The target is a glycosyltransferase family 2 protein from Citrobacter freundii, possibly a single domain of it.

Target sequence: MVNTSGYLLSIIIPTYNNAELITATLASIHQSITDDVEVIIVNDGSTDLTEERINAFYREKDCHNVKYISQKNQGVAITRNVGLTHATGKYIGFVDSDDIVCADYFTILLPKLRG

Starting nanobody sequence: QVQLQESGGGLVQAGGSLRLSCAASGNTISGYLVGWYRQAPGKEREFVAGIVYGTTYYADSVKGRFTISRDNAKNTVYLQMNSLKPEDTAVYYCAAYDYYPMYKYWGQGTQVTVSS

Here is the predicted structure of the unmutated complex.
Amino acid sequence: MVNTSGYLLSIIIPTYNNAELITATLASIHQSITDDVEVIIVNDGSTDLTEERINAFYREKDCHNVKYISQKNQGVAITRNVGLTHATGKYIGFVDSDDIVCADYFTILLPKLRG
Amino acid sequence: QVQLQESGGGLVQAGGSLRLSCAASGNTISGYLVGWYRQAPGKEREFVAGIVYGTTYYADSVKGRFTISRDNAKNTVYLQMNSLKPEDTAVYYCAAYDYYPMYKYWGQGTQVTVSS
């Protein structure tokens, strides 16, 4: 579903060479996510299986709220800024590609952002 | 607290040029990541161009045609739009990202209409 009213929250996931954990991170994020949250994954030129694992995670999912950006390795500061430029949400959150968020993460967070 | 006001939109024929301005008040935005975004009817808002200090970022669809710049003395960011196409028709928004508390301030938008 196309979000024409804008996102409340953009979650930016900068990633580099984290094939081992990225699938678990993505699964944890999508467990309680809603349509007013967008996910922006910025792959900073990984040389391991990171891209393949991301592609496999989304292969059979109908996710409208995910943006995937691949770039040559430029370091974490530029990678975060690239994510920020593509983020259209009112609030911004960063989740590292090796972090697990709790099962009700967005269920708890989003009402607080709405006020 | 930052307020942003866009100006410079309007109607222009394909191939023409416009310059958008994003004037900030309430606080300086010299250290902020500032971006231009656009939203056509029925579509999601999309990134156009961004600037933080001297580093610039562009969406592929506008590279070579649009230029973002900053005048810190005037607390203003500009978007020079050249070689405009009907596909560029949209409401253009300015946004400034404050790293503390990680919040984007948005302007109200300015309409750009490119006729064929």
């Amino acid at each position: 579903m196309v979000n024409t009213s804008g996102y409340l929250l953009s979650i930016i996931i900068p990633t580099y060479n984290n094939a081992e954990l990225i699938t678990a991170t993505l699964a944890s994020i999508h467990q309680s996510i809603t349509d007013d949250v967008e996910v922006i994954i910025v792959n900073d030129g990984s040389t391991d299986l990171t891209e393949e694992r991301i592609n496999a995670f989304y292969r059979e999912k109908d996710c409208h709220n995910v943006k995937y950006i691949s770039q040559k390795n430029q370091g974490v500061a530029i990678t975060r800024n690239v994510g920020l430029t593509h983020a259209t949400g009112k609030y911004i959150g960063f989740v590292d590609s090796d972090d697990i968020v709790c099962a009700d993460y967005f269920t708890i967070l989003l009402p607080k952002l709405r006020g | 607290q930052v307020q942003l006001q866009e100006s410079g939109g309007g109607l222009v024929q394909a191939g023409g040029s416009l310059r958008l301005s994003c004037a900030a008040s309430g606080n300086t935005i010299s250290g902020y990541l500032v971006g231009w975004y656009r939203q056509a009817p029925g579509k999601e808002r999309e990134f156009v161009a961004g600037i933080v200090y001297g580093t610039t970022y562009y969406a592929d669809s506008v590279k070579g045609r649009f230029t973002i710049s900053r005048d810190n003395a005037k607390n203003t960011v500009y978007l020079q739009m050249n070689s405009l196409k009907p596909e560029d028709t949209a409401v253009y928004y300015c946004a400034a990202y404050d790293y503390y508390p990680m919040y984007k301030y948005w302007g109200q938008g300015t309409q750009v209409t490119v006729s064929s």

Every structure and every statement about binding here comes from computational prediction, not from measurement.

## Mutant 1: positions 53, 100 and 103

The first mutant changed tyrosine 53 to glycine in the nanobody's CDR2, and tyrosine 100 to alanine and tyrosine 103 to serine in CDR3 (numbered sequentially along the chain). Only Tyr103 had steady contacts, resting against the target's Lys90 and Tyr91.

Predicted affinity rose, and this mutant replaced the starting design as the reference, the best design so far. Ser103 touched Tyr91 but not Lys90, while Gly53 and Ala100 made no lasting contact. The contacts did not explain the gain, and no single substitution could be credited.

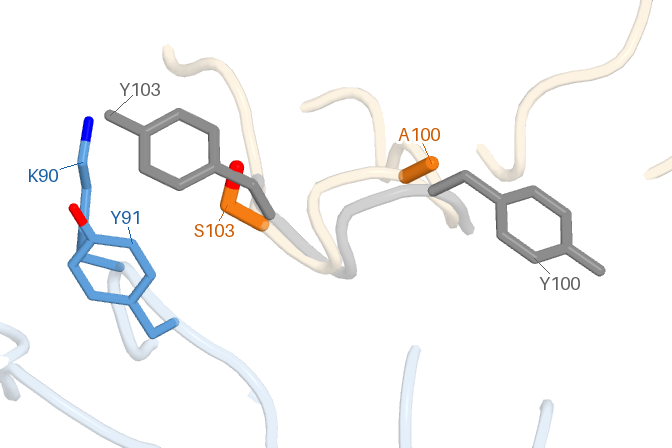
Tyrosine 103 to serine and tyrosine 100 to alanine near target Lys90 and Tyr91, with old side chains gray, new ones orange and target residues blue. These views use one predicted model apiece and draw its polar contacts as dashes; only those that persist from model to model count as bonds in the text.

## Mutant 2: positions 33, 57 and 97

This mutant combined leucine 33 to lysine in CDR1, tyrosine 57 to tryptophan in CDR2 and tyrosine 97 to tryptophan in CDR3. Leu33 had packed against Asn81, Leu84 and Thr85 of a target helix. Tyr57 had touched Asn81, Val82 and Thr85 on that helix, and Tyr97 had bridged its Leu84 and Ile92 of a nearby strand.

Predicted binding was far weaker, and the reference stood. The nanobody could not be placed with confidence. A charge and two larger rings may have disrupted the packing, but their effects could not be separated.

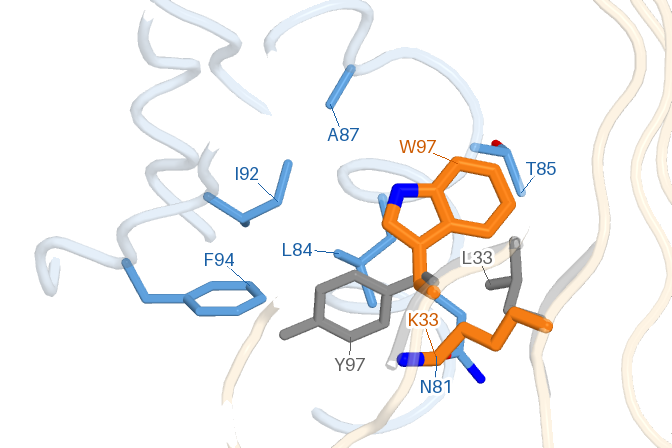
Leucine 33 to lysine and tyrosine 97 to tryptophan, overlaid on the reference pose near target Asn81, Leu84, Thr85 and Ile92.

## Mutant 3: position 33

Leucine 33 to tyrosine was tested alone, replacing the side chain that lay against the target's Asn81, Leu84 and Thr85.

Predicted affinity fell sharply, so Leu33 stayed. No reliable complex emerged. Leucine is compact and nonpolar, and a long, rigid ring probably fitted this patch of helix less well.

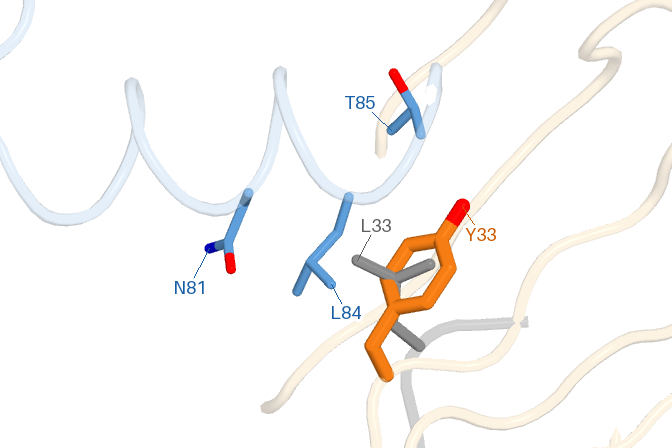
Leucine 33 to tyrosine beside target Asn81, Leu84 and Thr85.

## Mutant 4: positions 33, 52 and 103

Leucine 33 to tyrosine was joined by valine 52 to isoleucine in CDR2 and serine 103 to tyrosine. Leu33 had its usual helix contacts, Val52 had only grazed the target's Asn81, and Ser103 had touched Tyr91.

The mutant was far inferior by the score and was dropped. Its position on the target was uncertain. Tyr33 alone had been enough for such a loss, so little could be learned about the other two substitutions.

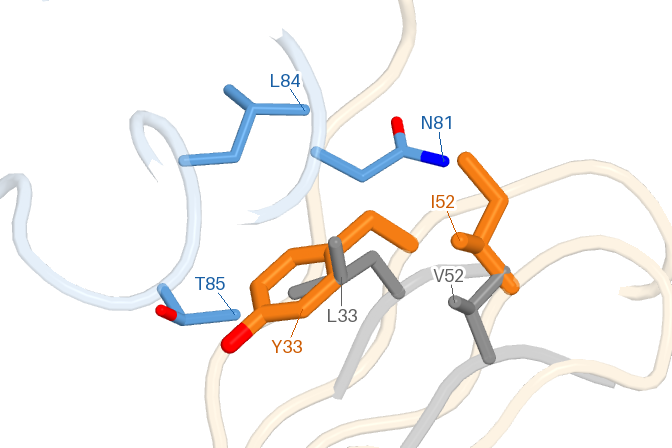
Leucine 33 to tyrosine and valine 52 to isoleucine near target Asn81, Leu84 and Thr85.

## Mutant 5: position 104

Lysine 104 to glutamine altered CDR3 where it met the end of the target helix. Lys104 had hydrogen-bonded to the backbone of the target's Leu84 and Ala87, and its own backbone had paired with that of Lys90.

Predicted affinity was much lower, and the reference was kept. There was no trustworthy pose to inspect. The C-terminal end of a helix exposes backbone carbonyl oxygens, which suit lysine's positive ammonium group. Glutamine can donate hydrogen bonds, but being shorter and neutral, it probably capped the helix poorly.

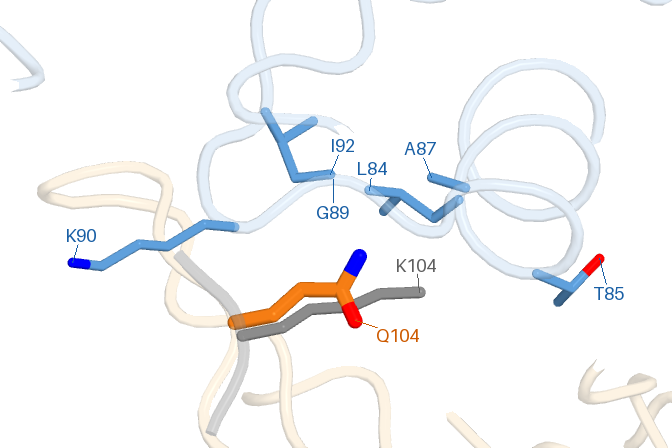
Lysine 104 to glutamine among target Leu84, Ala87, Lys90 and Ile92.

## Mutant 6: position 102

Methionine 102 to valine changed a CDR3 residue that had formed a backbone-to-backbone hydrogen bond with the target's Ile92 and packed against Phe94.

Predicted binding was much weaker, and Met102 was retained. The prediction did not settle on a dependable arrangement. Valine has the same backbone groups, so the side chain was the likely cause: its short, branched shape may have lacked methionine's reach and flexibility along the target strand.

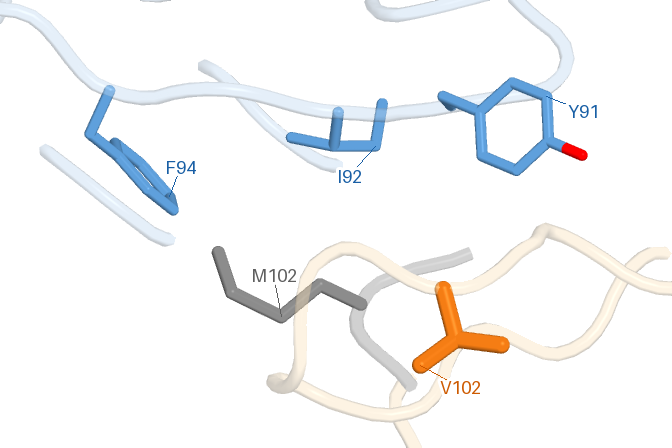
Methionine 102 to valine next to target Tyr91, Ile92 and Phe94.

## Mutant 7: position 33

Leucine 33 to glutamate put an acidic side chain where leucine had met the target's Asn81, Leu84 and Thr85.

Predicted affinity dropped steeply, leaving the reference unchanged. The binding geometry was unresolved. Burying a carboxylate costs it its surrounding water, and these target residues offered no positive charge in return, which probably explained the loss.

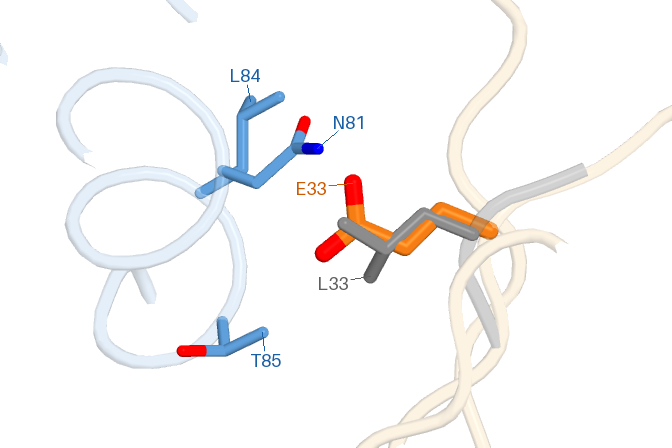
Leucine 33 to glutamate, superimposed on the reference pose by target Asn81, Leu84 and Thr85.

## Mutant 8: position 99

Tyrosine 99 to threonine shortened a CDR3 side chain. Tyr99 had no steady contact in the reference, although in the starting design it had hydrogen-bonded to the target's Asn81 and packed against Leu84.

This mutant was far inferior by the score, so Tyr99 remained. No convincing complex was predicted. The reference's contacts did not account for the loss, but the ring may have supported the loop or reached the helix intermittently.

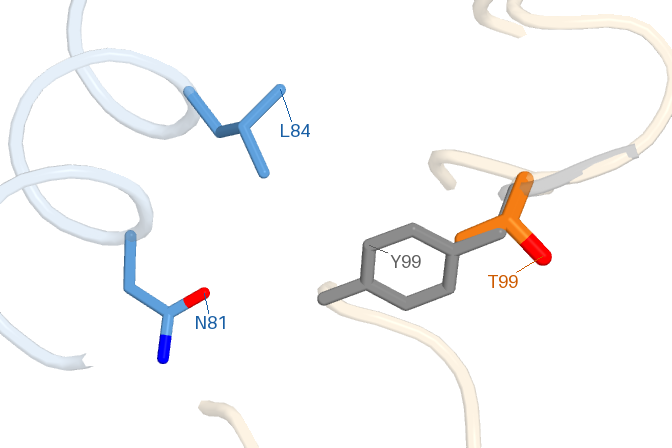
Tyrosine 99 to threonine near target Asn81 and Leu84.

## Mutant 9: positions 32, 52 and 104

The substitutions were tyrosine 32 to tryptophan in CDR1, valine 52 to leucine and lysine 104 to alanine. Tyr32 had no stable contact and Val52 had just brushed the target's Asn81, whereas Lys104 had bonded to the backbone of Leu84, Ala87 and Lys90.

Predicted affinity was far lower, and none was carried forward. The nanobody's placement was unreliable. Alanine cannot cap a helix with its side chain, making it the likeliest cause, though it was not tested alone.

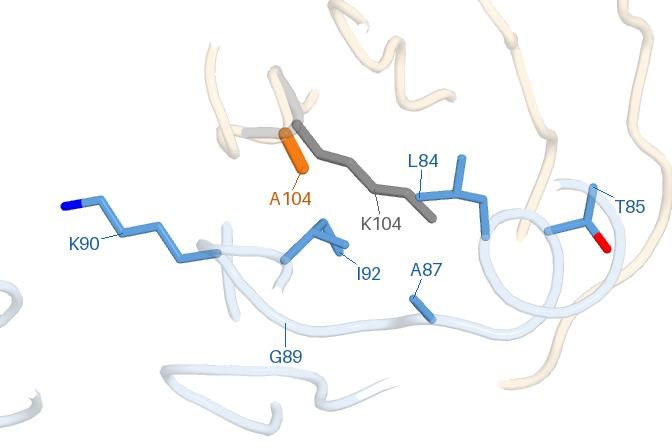
Lysine 104 to alanine near target Leu84, Ala87, Lys90 and Ile92.

## Mutant 10: position 57

Tyrosine 57 to arginine replaced the CDR2 ring that had lain against the target's Asn81, Val82 and Thr85.

Predicted binding weakened greatly, and the reference held. The model gave no clear binding mode. A flat ring can cover the nonpolar parts of valine and threonine, and a flexible, charged arginine probably did so less well.

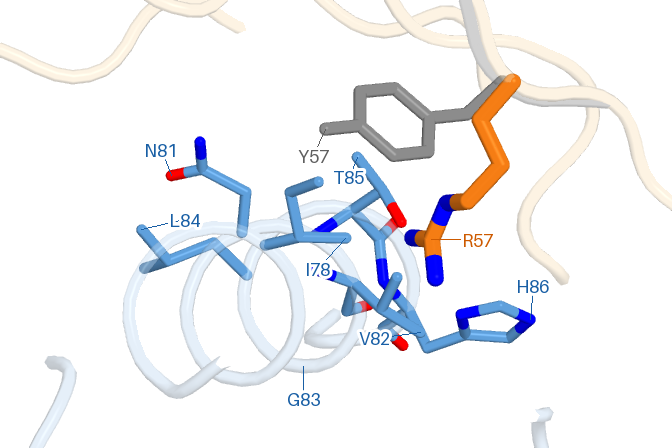
Tyrosine 57 to arginine, laid over the reference pose along the target helix that includes Asn81, Val82 and Thr85.

## Mutant 11: position 101

Proline 101 to arginine changed a CDR3 residue that had no steady contact with the target.

Predicted affinity was much higher, and this mutant became the reference. Arg101 made no lasting contact either, so direct interactions did not explain the gain. Proline restricts the backbone, and removing it may have let residues 102 to 104 lie more easily along the target. Arginine's charge could also have contributed.

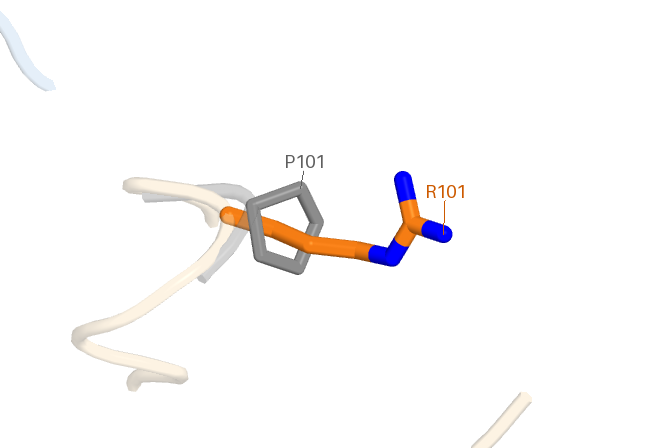
Proline 101 to arginine, with no target residue close enough to be drawn.

## Mutant 12: positions 57, 104 and 105

This mutant carried tyrosine 57 to proline, lysine 104 to arginine and tyrosine 105 to isoleucine. Tyr57 had packed against the target's Val82 and Thr85. Lys104 had hydrogen-bonded to Leu84, Ala87 and Lys90 and packed against Ala87, while Tyr105 in CDR3 had no consistent contact.

Predicted affinity fell a long way, and all three were discarded. The complex could not be modelled with confidence. Proline removed a packing ring, and arginine kept the positive charge in a bulkier form, but neither could be singled out.

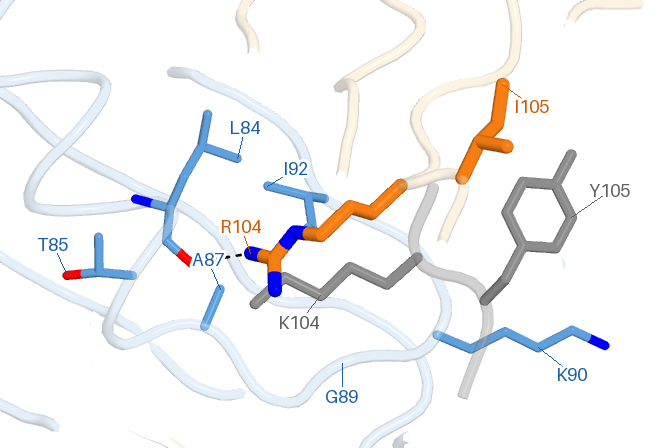
Lysine 104 to arginine and tyrosine 105 to isoleucine near target Leu84, Ala87, Lys90 and Ile92.

## Mutant 13: position 103

Serine 103 to isoleucine enlarged a CDR3 side chain that had touched only the target's Tyr91.

Predicted binding was stronger, and the mutant took over as the reference. Ile103 packed against both Lys90 and Tyr91. Its hydrocarbon surface probably suited the lysine's aliphatic stem and the tyrosine's ring. The original tyrosine had touched both too, so isoleucine's preference for an extended, strand-like backbone may also have mattered.

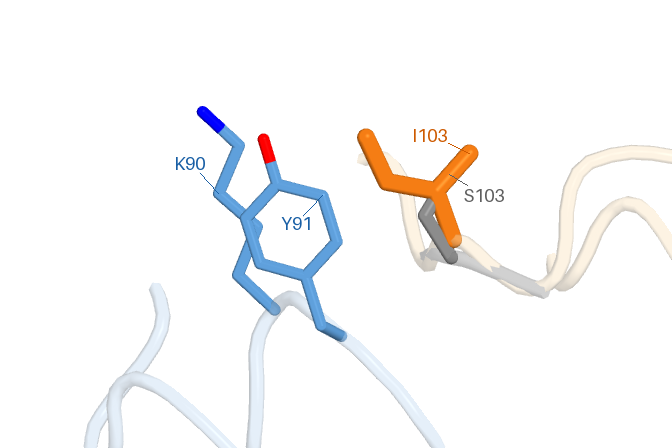
Serine 103 to isoleucine beside target Lys90 and Tyr91.

## Mutant 14: position 97

Tyrosine 97 to isoleucine replaced the CDR3 ring that had spanned the target's Leu84 and Ile92.

Predicted affinity was lower, so Tyr97 stayed. Ile97 touched Leu84 but no longer Ile92. The nanobody's Tyr57 gained packing with Asn81, and Met102 with Ile92. However, its framework Arg45 lost packing with Thr88, Ile103 with Lys90, and Lys104 with Ala87. The shorter side chain probably failed to bridge helix and strand, letting the interface shift.

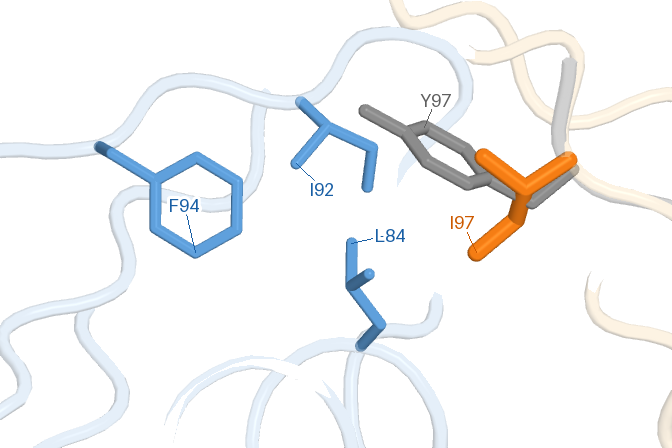
Tyrosine 97 to isoleucine near target Leu84, Ile92 and Phe94.

## Mutant 15: position 104

Lysine 104 to phenylalanine introduced an aromatic ring. Lys104 had bonded to the backbone of the target's Leu84, Ala87 and Lys90 and packed against Ala87 and Ile92.

The mutant was far inferior by the score and was set aside. Phe104 packed against Leu84 and Ile92 and kept the backbone pairing with Lys90, but the hydrogen bonds to Leu84 and Ala87 were gone. Nonpolar packing apparently could not replace the helix cap.

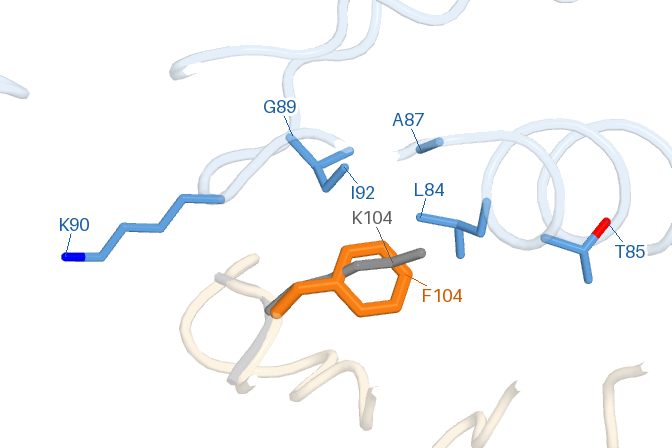
Lysine 104 to phenylalanine among target Leu84, Ala87, Lys90 and Ile92.

## Mutant 16: position 104

Lysine 104 to glutamate reversed the charge of the side chain that had bonded to the backbone of the target's Leu84 and Ala87.

Predicted binding was far weaker, and the reference did not change. No credible pose was found. A carboxylate cannot donate hydrogen bonds to carbonyl oxygens and was probably repelled by their partial negative charge.

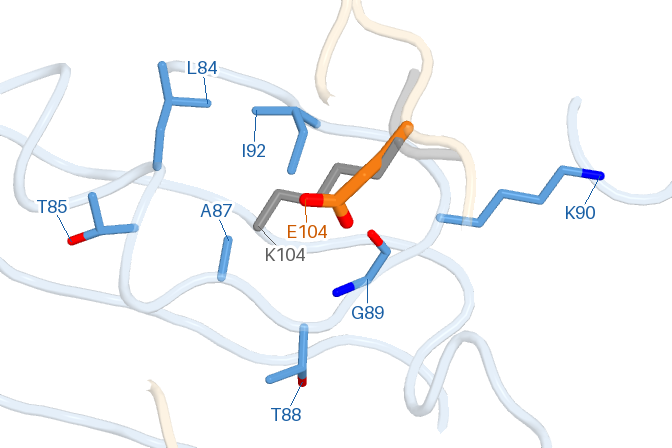
Lysine 104 to glutamate, overlaid on the reference pose near target Leu84, Ala87, Lys90 and Ile92.

## Mutant 17: position 33

Leucine 33 to glutamate was tried again, now in a nanobody carrying Arg101 and Ile103. Leu33 still packed against the target's Asn81, Leu84 and Thr85.

Predicted affinity fell heavily, and leucine was kept. Glu33 touched only Leu84. The nanobody's framework Tyr37 stopped packing against Thr85, and Tyr99 lost both its hydrogen bond to Asn81 and its packing with Leu84. The charge seemed to loosen neighboring contacts along the helix as well as its own.

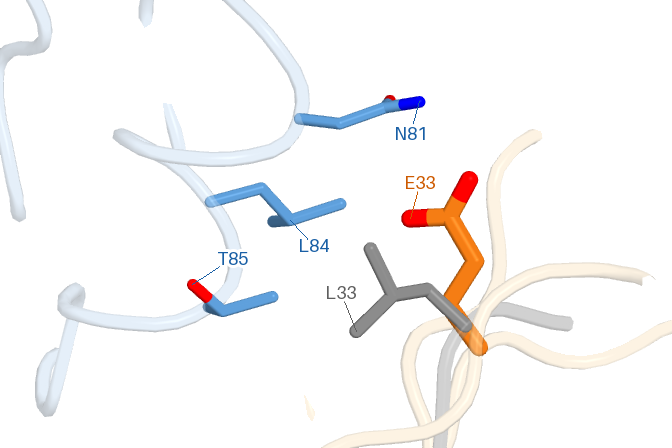
Leucine 33 to glutamate beside target Asn81, Leu84 and Thr85.

## Mutant 18: positions 101, 103 and 104

Arginine 101 to proline, isoleucine 103 to tyrosine and lysine 104 to histidine were combined in CDR3. Arg101 had no steady contact, Ile103 had packed against the target's Lys90 and Tyr91, and Lys104 had capped the helix at Leu84 and Ala87.

Predicted affinity was much lower, and the reference was retained. Pro101 made no lasting contact, and Tyr103 touched Lys90 and Tyr91. His104 kept the packing with Ala87 and Ile92 and the backbone pairing with Lys90, but hydrogen-bonded to the backbone of Gly89 instead of Leu84 and Ala87. The nanobody's Tyr37 gained a contact with Thr88. Both the lost cap and the restored proline plausibly contributed, though their shares were unknown.

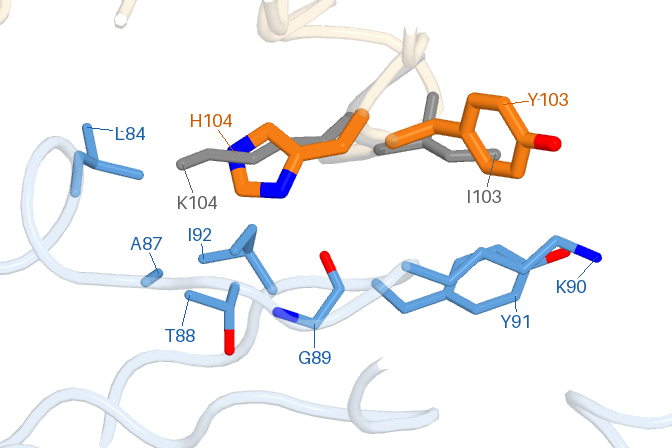
Lysine 104 to histidine and isoleucine 103 to tyrosine near target Leu84, Ala87, Gly89, Lys90 and Tyr91.

## What the predictions favor

The best design was mutant 13, which differed from the start by Gly53, Ala100, Arg101 and Ile103. Its predicted binding was far stronger than the starting design's, and its interface was modelled with confidence.

Final nanobody sequence: QVQLQESGGGLVQAGGSLRLSCAASGNTISGYLVGWYRQAPGKEREFVAGIVGGTTYYADSVKGRFTISRDNAKNTVYLQMNSLKPEDTAVYYCAAYDYARMIKYWGQGTQVTVSS

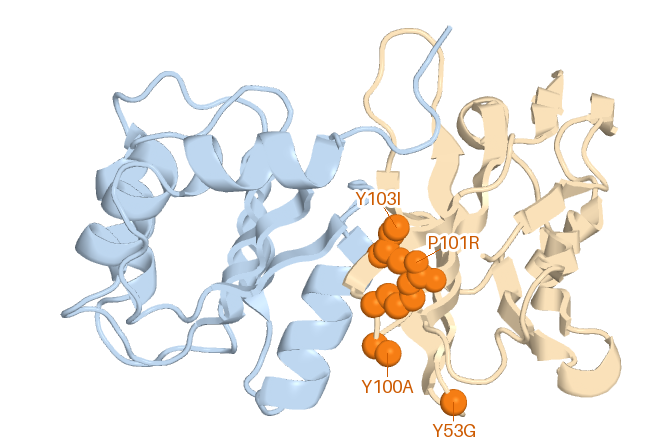
The final complex, with the target pale blue, the nanobody pale orange and side chains that differ from the start as orange spheres.

The predictions favored a binder that covered the target helix from Asn81 to His86 with uncharged side chains: a compact leucine at 33, tyrosines at 57 and 99, and a tyrosine at 97 long enough to bridge Leu84 and Ile92. The framework residues Tyr37, Phe47, Arg45 and Trp106 added contacts with the target's Thr85, His86, Thr88, Asn3 and Thr4, but were never varied.

At the end of the helix, the predictions favored lysine at binder position 104, donating hydrogen bonds to the backbone of Leu84 and Ala87. Along the adjoining loop and strand, they favored backbone pairing with Lys90 and Ile92, methionine at 102 and a nonpolar isoleucine at 103. Arginine was preferred to proline at 101, despite making no steady contact.

The changes to avoid were a charge or a large ring at 33, arginine at 57, shorter side chains at 97, 99 or 102, and the loss of Lys104, since every mutant lacking it had far weaker predicted binding.